# A helical minibinder against a RelE/ParE family toxin

A phenylalanine on a loop near the target's N terminus, right after a proline, is the landmark of this site. The target is a type II toxin-antitoxin system toxin of the RelE/ParE family, from Bacillaceae, and the binder is a 93-residue helical miniprotein. Every structure and binding outcome here is computed, and nothing has been measured.

Target sequence: MAKKLFKLPFTQHVVHTQEVDDELSTITSKDSQNDFAEIIKDLDDFGTDMDFHRSKKQIKSLREGWWEIRVKQGGVYWRILFRKISRKKHPAEYGLVYMFRKKQNQITQKEWNKANKIAKREGWL

Starting binder: RIERAREILAGAGVSVEEVQRLAERFGEELSGEELEELLAQLAEAFEEIERASTREERVAIAKDFLERYAPREIARLARVLHFRLYLYISRQS

Backbone model:
Amino acid sequence: MAKKLFKLPFTQHVVHTQEVDDELSTITSKDSQNDFAEIIKDLDDFGTDMDFHRSKKQIKSLREGWWEIRVKQGGVYWRILFRKISRKKHPAEYGLVYMFRKKQNQITQKEWNKANKIAKREGWL
Amino acid sequence: RIERAREILAGAGVSVEEVQRLAERFGEELSGEELEELLAQLAEAFEEIERASTREERVAIAKDFLERYAPREIARLARVLHFRLYLYISRQS
Repeated sequence: MAKKLFKLPFTQHVVHTQEVDDELSTITSKDSQNDFAEIIKDLDDFGTDMDFHRSKKQIKSLREGWWEIRVKQGGVYWRILFRKISRKKHPAEYGLVYMFRKKQNQITQKEWNKANKIAKREGWL
Repeated sequence: RIERAREILAGAGVSVEEVQRLAERFGEELSGEELEELLAQLAEAFEEIERASTREERVAIAKDFLERYAPREIARLARVLHFRLYLYISRQS
């Protein structure tokens, strides 16, 4: 069965999983869709350079090589957990692993378990 | 024709009001003629994606739209509209 990794056409260094592709397609808020387009482009252009991302607070370092994209619109809190995935830094450098709507102050163990399972499947741990 | 473009875009969840609001939010002003051309080209992209046989072809159509508008003064608007094309591709089975 063919490997299903996806890449937005406006990116050079970011790929995403089927799970992320499916979840992105469910977003109904146009403002959330716009925010995701902007922050994914910023990730592609600047990577995890926190000098760039500090003022918008849309990228955050987490634990054990995990990172998150944060989008908040109308009281809805979206997260995409991602990792740096290029061993040789070509052609994809970041992998968007798991997307979810955050319902609690902390990322739950269920969310971590799912993200780790997906990243292990892709060889990104 | 503009009325057909508006019908196609409405079916895809894109309205003229939304595009104007985005242009204003981004500070990317468009004349009436420029807006009509943008909407016509976006609608054509949606139709071409419907007709295409493979995901690779659909992604190329969306990329062509982006490249046409990315070097202009509406680069942020073009990227957001391109993302709408991409999400449309992702919803197709």

In the starting model, the binder's helix 5 lies between the target's Leu8–Phe10 loop and its helix running from Lys30 to Lys41. The binder's helix 4 meets the same loop, and its helix 2 approaches target Lys30. Each candidate is compared with the parent sequence, the best design up to that point.

## Lys30, Asp21 and the rim of the site

What binder Glu18 to Arg does, basically, is reduce predicted binding. Glu18, on helix 2, rests against target Lys30, and with arginine there the model finds no reliable docking. A positive charge beside a lysine is a plausible cause. The parent sequence stays.

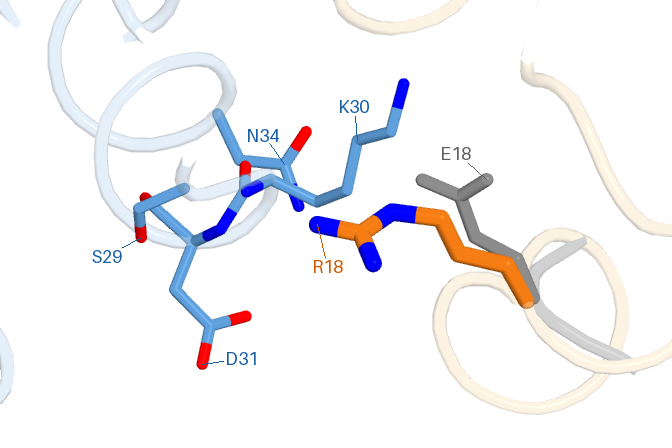
Binder Glu18 to Arg near target Lys30, Asp31 and Asn34, with the old side chain gray, the new one orange and target residues blue. In every panel, a dashed line is a polar contact in that particular model; a bond that most other predictions lack is treated as absent in the text.

For binder Arg55 to Met with Tyr86 to Phe, the expected effect on affinity is detrimental. Arg55, on helix 4, leans on target Phe6 and forms a salt bridge with target Asp21. Tyr86, on helix 5, hydrogen bonds to that aspartate and to target His16. Neither replacement can supply those polar contacts, which may be why the complex becomes uncertain, though either edit could be responsible. Both are dropped.

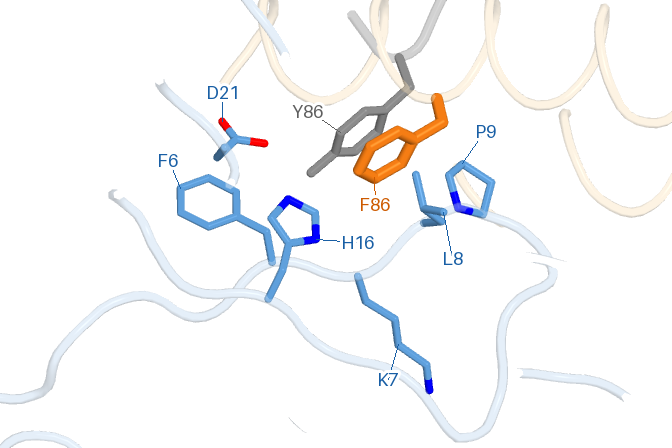
Binder Tyr86 to Phe among target Leu8, Pro9, His16 and Asp21.

Assuming the binder acquires Val59 to Ile and Val80 to Leu, the complex is predicted to be less stable. Val59, on helix 4, only grazes target Pro9, while Val80, on helix 5, sits against target Asn34. Both side chains grow slightly and no dependable binding mode emerges. The old contacts don't say why, and both valines stay.

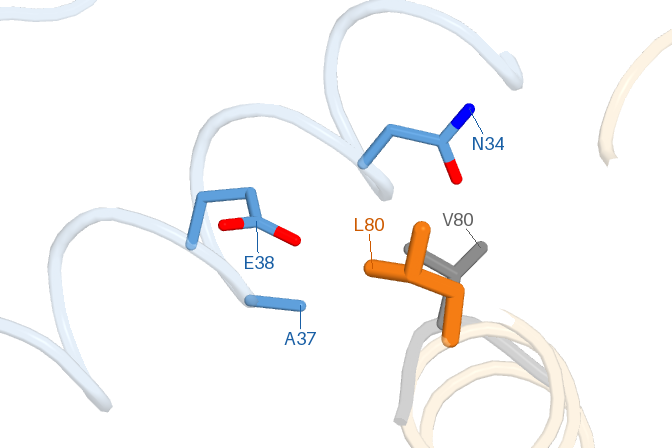
Binder Val80 to Leu beside target Asn34, Ala37 and Glu38.

Binder Arg21 to Pro with Arg76 to Phe reduces modelled binding, and the candidate cannot be placed with confidence. Arg21 has no lasting target contact, but a proline could distort helix 2. Phenylalanine at 76, on helix 5, cannot make the arginine's salt bridge with target Glu38. Either would be a reasonable explanation, and neither edit is kept.

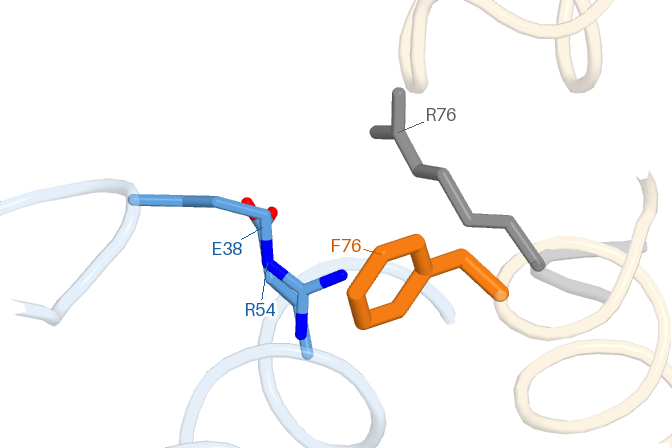
Binder Arg76 to Phe near target Glu38 and Arg54.

The effect of binder Leu22 to Val with Arg25 to Gln on predicted affinity is unfavorable. Both helix 2 residues just brush target Asn34, and Arg25 also comes near target Asp31. Such light contacts hardly account for the docking becoming unreliable, although losing a positive charge near the aspartate might contribute. The parent sequence is unchanged.

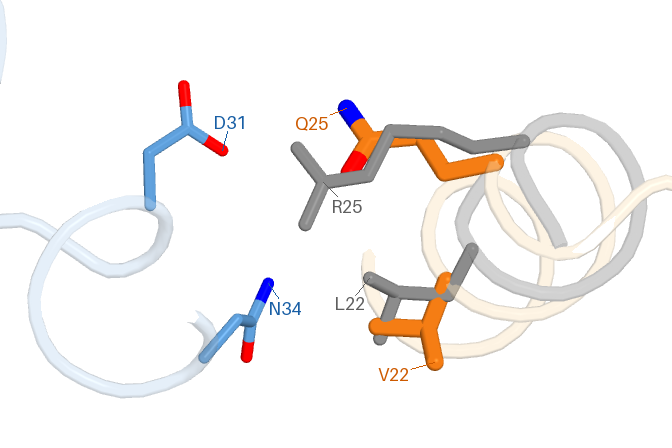
Binder Arg25 to Gln and Leu22 to Val opposite target Asp31 and Asn34.

## The Phe10 loop and its neighbors

If the binder takes Glu18 to Asn and Leu66 to Tyr, the complex is expected to be more stable. Leu66, on helix 4, touches target Phe10, and the tyrosine covers target Pro9 as well, as suits a broad aromatic ring. Asn18 gives up the contact with target Lys30, and binder Tyr86 loses its hydrogen bond to target His16. The wider packing is a tempting explanation, but the edits are not tested separately. Both enter the parent sequence.

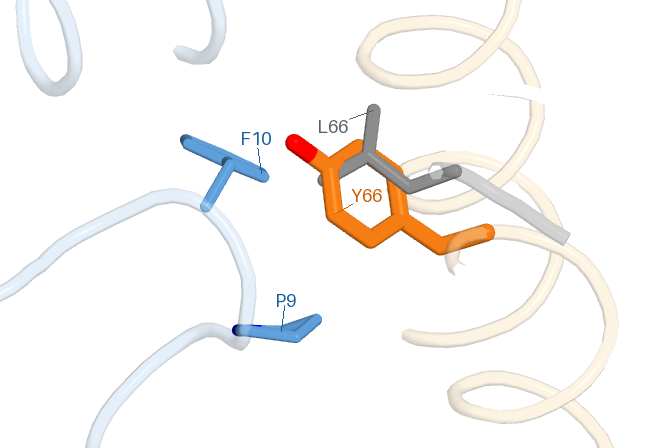
Binder Leu66 to Tyr beside target Pro9 and Phe10.

What binder His82 to Met and Arg91 to Met do together is sharply reduce predicted binding. On helix 5, His82 lies against target Pro9 and Phe10, and Arg91 hydrogen bonds to the backbone of target Ser25 and Ile27. Methionine cannot donate those bonds, a possible reason why no convincing complex forms, though the change at 82 may matter too. The pair is discarded.

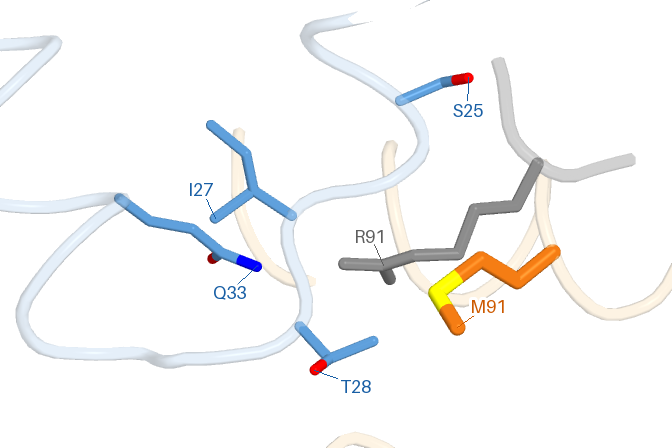
Binder Arg91 to Met near target Ser25, Ile27, Thr28 and Gln33.

The computed effect of binder Tyr86 to Trp on affinity is strongly beneficial. In this parent sequence the tyrosine packs against target Leu8 and Asp21 and hydrogen bonds to the latter. Tryptophan keeps a hydrogen bond to Asp21 while spreading over target Phe6, Leu8, Pro9 and His16. It probably gains by covering more surface while still offering the aspartate a donor. Trp86 is carried forward.

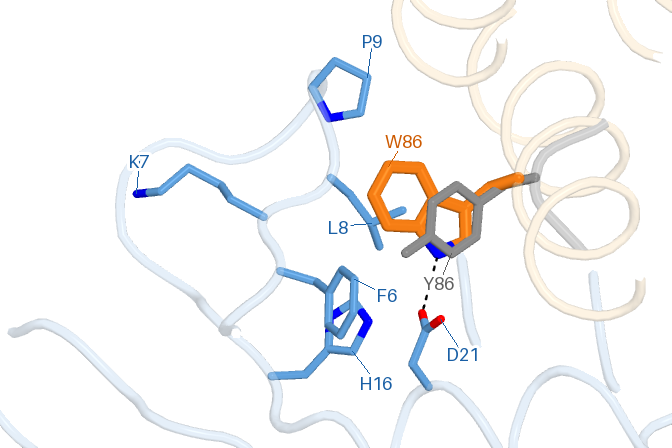
Binder Tyr86 to Trp among target Phe6, Leu8, Pro9, His16 and Asp21.

With binder Arg55 to Lys and Arg79 to Glu, the modelled complex is less stable. Lysine keeps the charge at 55 but holds neither target Phe6 nor target Asp21. Arg79, on helix 5, packs against target Phe10 and Lys41 and pairs with target Glu38, whereas the glutamate pairs with Lys41 and the binder docks differently. The new salt bridge apparently does not repay the losses, so both arginines stay.

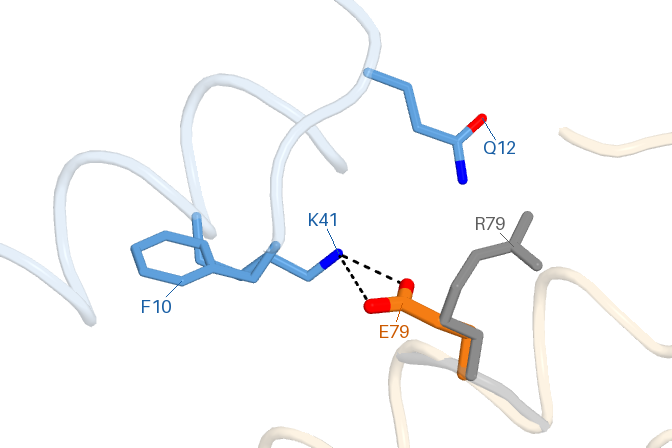
Binder Arg79 to Glu near target Phe10, Gln12 and Lys41.

## The helical face around Gln33 and Asn34

Binder Arg72 to Ser with Val80 to Met greatly reduces predicted binding and leaves the docking unresolved. Arg72 is in a loop and makes no persistent target contact, while Val80 rests on target Asn34. The longer methionine might be awkward there, or the loop might depend on its arginine. The contacts cannot decide, and neither edit is retained.

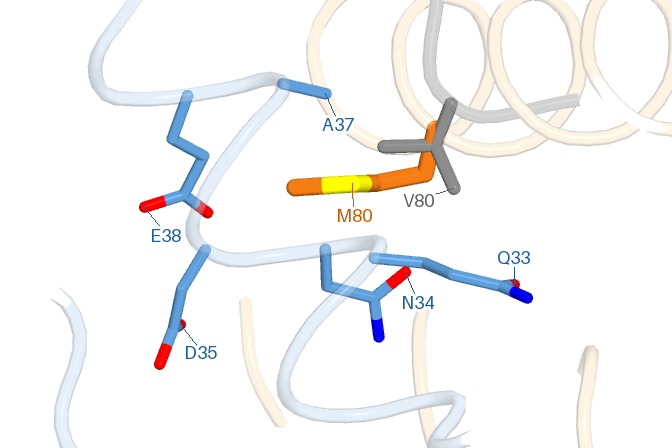
Binder Val80 to Met beside target Asn34, Ala37 and Glu38.

For binder Arg84 to Ile, the expected effect on affinity is severely detrimental. Arg84, on helix 5, packs against target Lys30 despite their like charges, and hydrogen bonds to target Gln33 and Asn34. Isoleucine makes only glancing contact with Lys30 and Gln33. Elsewhere, binder Arg25 pairs with target Asp31, and binder Phe26 and Phe83 pick up target Asn34 and Phe10 respectively. The lost hydrogen bonds seem to outweigh those gains and any relief of repulsion, so Arg84 stays.

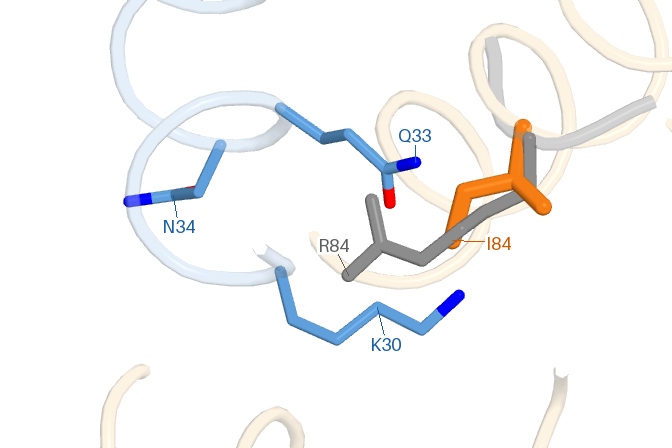
Binder Arg84 to Ile facing target Lys30, Gln33 and Asn34.

Assuming the binder acquires Leu87 to Tyr, the complex is predicted to be far less stable. Leu87, on helix 5, nestles against target Leu24 and Gln33. With tyrosine there is no trustworthy docking, perhaps because a long, rigid ring does not fit a space that suits leucine. The edit is dropped.

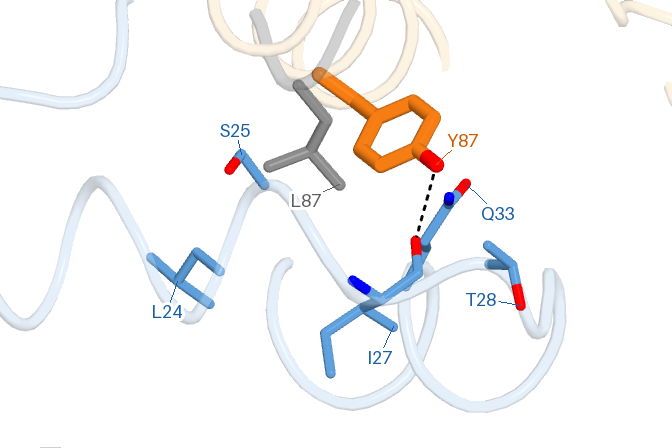
Binder Leu87 to Tyr near target Leu24, Ser25, Ile27 and Gln33.

What binder Phe83 to Ser does is cut modelled binding drastically. From the middle of helix 5, Phe83 reaches target Leu8, Leu24, Gln33, Phe36 and Ala37, a largely nonpolar pocket. A small polar serine would leave that pocket mostly empty, which likely explains why the candidate finds no settled position. The phenylalanine stays.

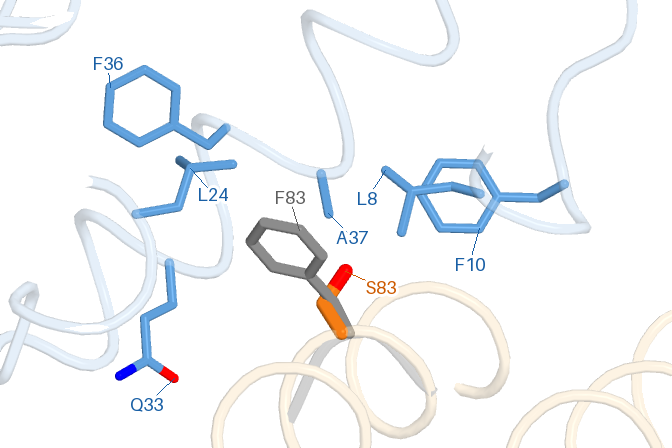
Binder Phe83 to Ser among target Leu8, Phe10, Leu24, Gln33, Phe36 and Ala37.

The effect of binder Arg84 to Leu on predicted affinity is very damaging, with no credible complex modelled. Like isoleucine, leucine cannot hydrogen bond to target Gln33 and Asn34. It is a good helix former, so the shared problem is more likely the loss of the arginine's reach and polar tip. The parent sequence stands.

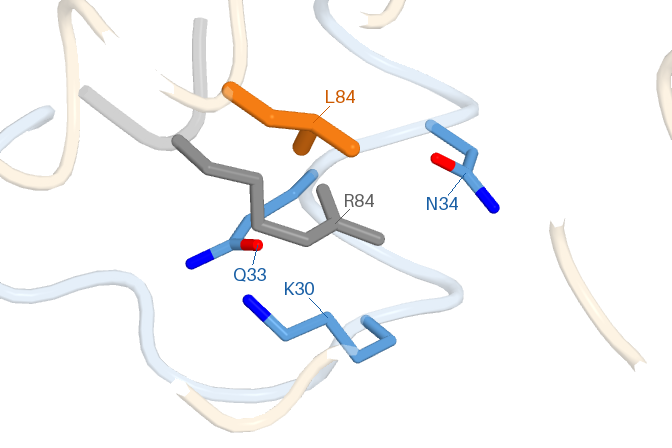
Binder Arg84 to Leu facing target Lys30, Gln33 and Asn34.

## Pro9, Asn34 and the binder's outer surface

Given binder His82 to Thr and Trp86 to Tyr, the complex is expected to be more stable. Thr82 keeps the packing on target Pro9 and Phe10. Tyr86 gives up target Phe6 but hydrogen bonds to both target His16 and Asp21. Binder Ala62 now touches target Pro9, binder Arg79 reaches target Ala37, and binder Arg25 pairs with target Asp31. Meanwhile binder Tyr66 lets go of target Pro9, and binder Phe83 of target Leu24.

This candidate differs from the earlier Tyr86 parent sequence only at 82, and is predicted to beat the design that displaced it. That points to the threonine, whose smaller size may let the binder settle against the loop. Thr82 with Trp86 is untested. Both edits are adopted.

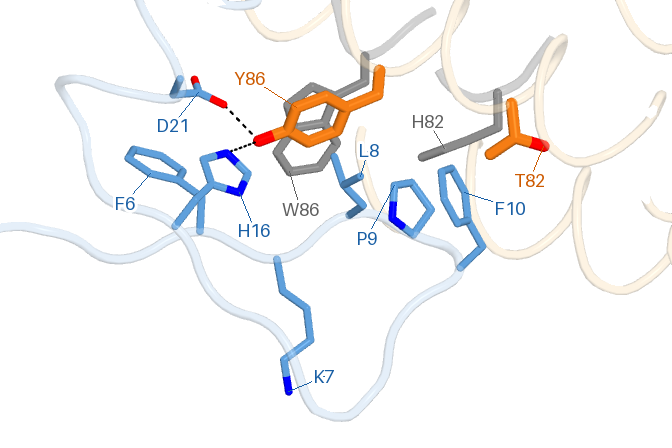
Binder Trp86 to Tyr and His82 to Thr near target Pro9, Phe10, His16 and Asp21.

Binder Leu22 to Ile with Val80 to Met lowers predicted binding. Ile22 skims target Asn34 just as the leucine does, while Met80 extends from Asn34 to target Ala37 and Glu38. However, binder Arg76 loses its salt bridge with target Glu38, binder Arg79 its packing on target Ala37, and binder Arg84 its hydrogen bond to target Gln33. The methionine may be crowding its neighbors, though it is never tested alone. Neither edit is kept.

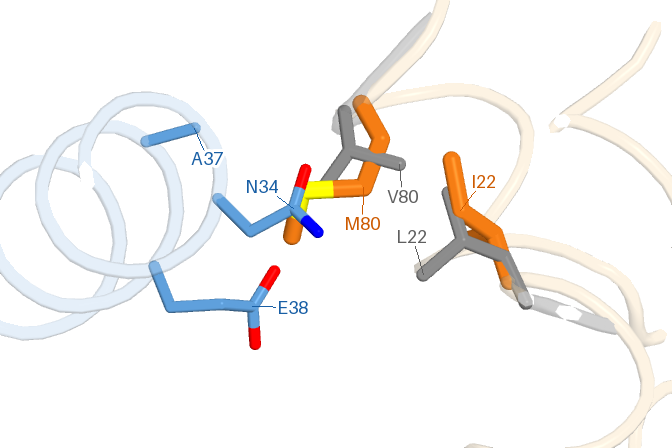
Binder Val80 to Met and Leu22 to Ile near target Asn34, Ala37 and Glu38.

For binder Glu7 to Arg with Glu36 to Asp, essentially no effect on affinity is expected. These positions, on helices 1 and 3, have no regular contact with the target before or after, which fits the indifference even to a charge reversal. The parent sequence is retained.

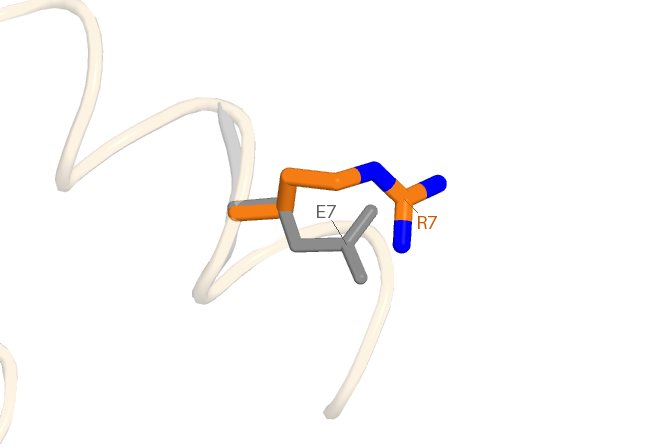
Binder Glu7 to Arg, with no target residue close enough to be drawn.

## What the target wants from a binder

The best design carries Glu18 to Asn, Leu66 to Tyr and His82 to Thr, with position 86 back at tyrosine. It is predicted to bind far better than the start, with a confidently modelled interface.

Final binder: RIERAREILAGAGVSVENVQRLAERFGEELSGEELEELLAQLAEAFEEIERASTREERVAIAKDFYERYAPREIARLARVLTFRLYLYISRQS

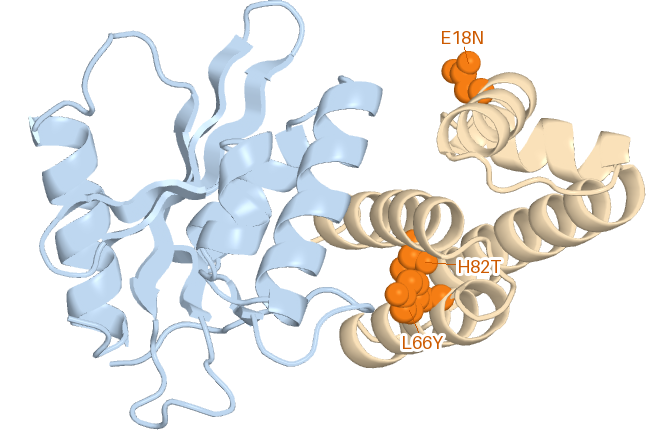
The final complex, with the target pale blue, the binder pale orange and side chains that differ from the start as orange spheres.

The predictions favor an interface carried by the binder's helix 5, with a large nonpolar ring, Phe83, in the target's pocket and a compact aliphatic, Leu87, beside it. Binder position 86 does well with an aromatic that can donate a hydrogen bond to target Asp21, either tyrosine or tryptophan. Against the target's Pro9–Phe10 loop, the preferred design has a small threonine at 82 and a tyrosine at 66.

Around that core, the models favor arginines on the binder. Arg84 has the clearest support, bonding to target Gln33 and Asn34. The evidence for the others comes from paired edits: Arg55 and Arg25 meet target Asp21 and Asp31 respectively, Arg76 and Arg79 meet target Glu38, and Arg91 holds the target backbone at Ser25 and Ile27.

The predictions argue against shrinking binder Phe83 to serine, enlarging binder Leu87 to tyrosine, making binder position 84 aliphatic, or putting arginine at binder position 18, beside target Lys30. Every candidate that enlarges binder Val80 also fares worse, though always with a second edit, so valine is the safer choice.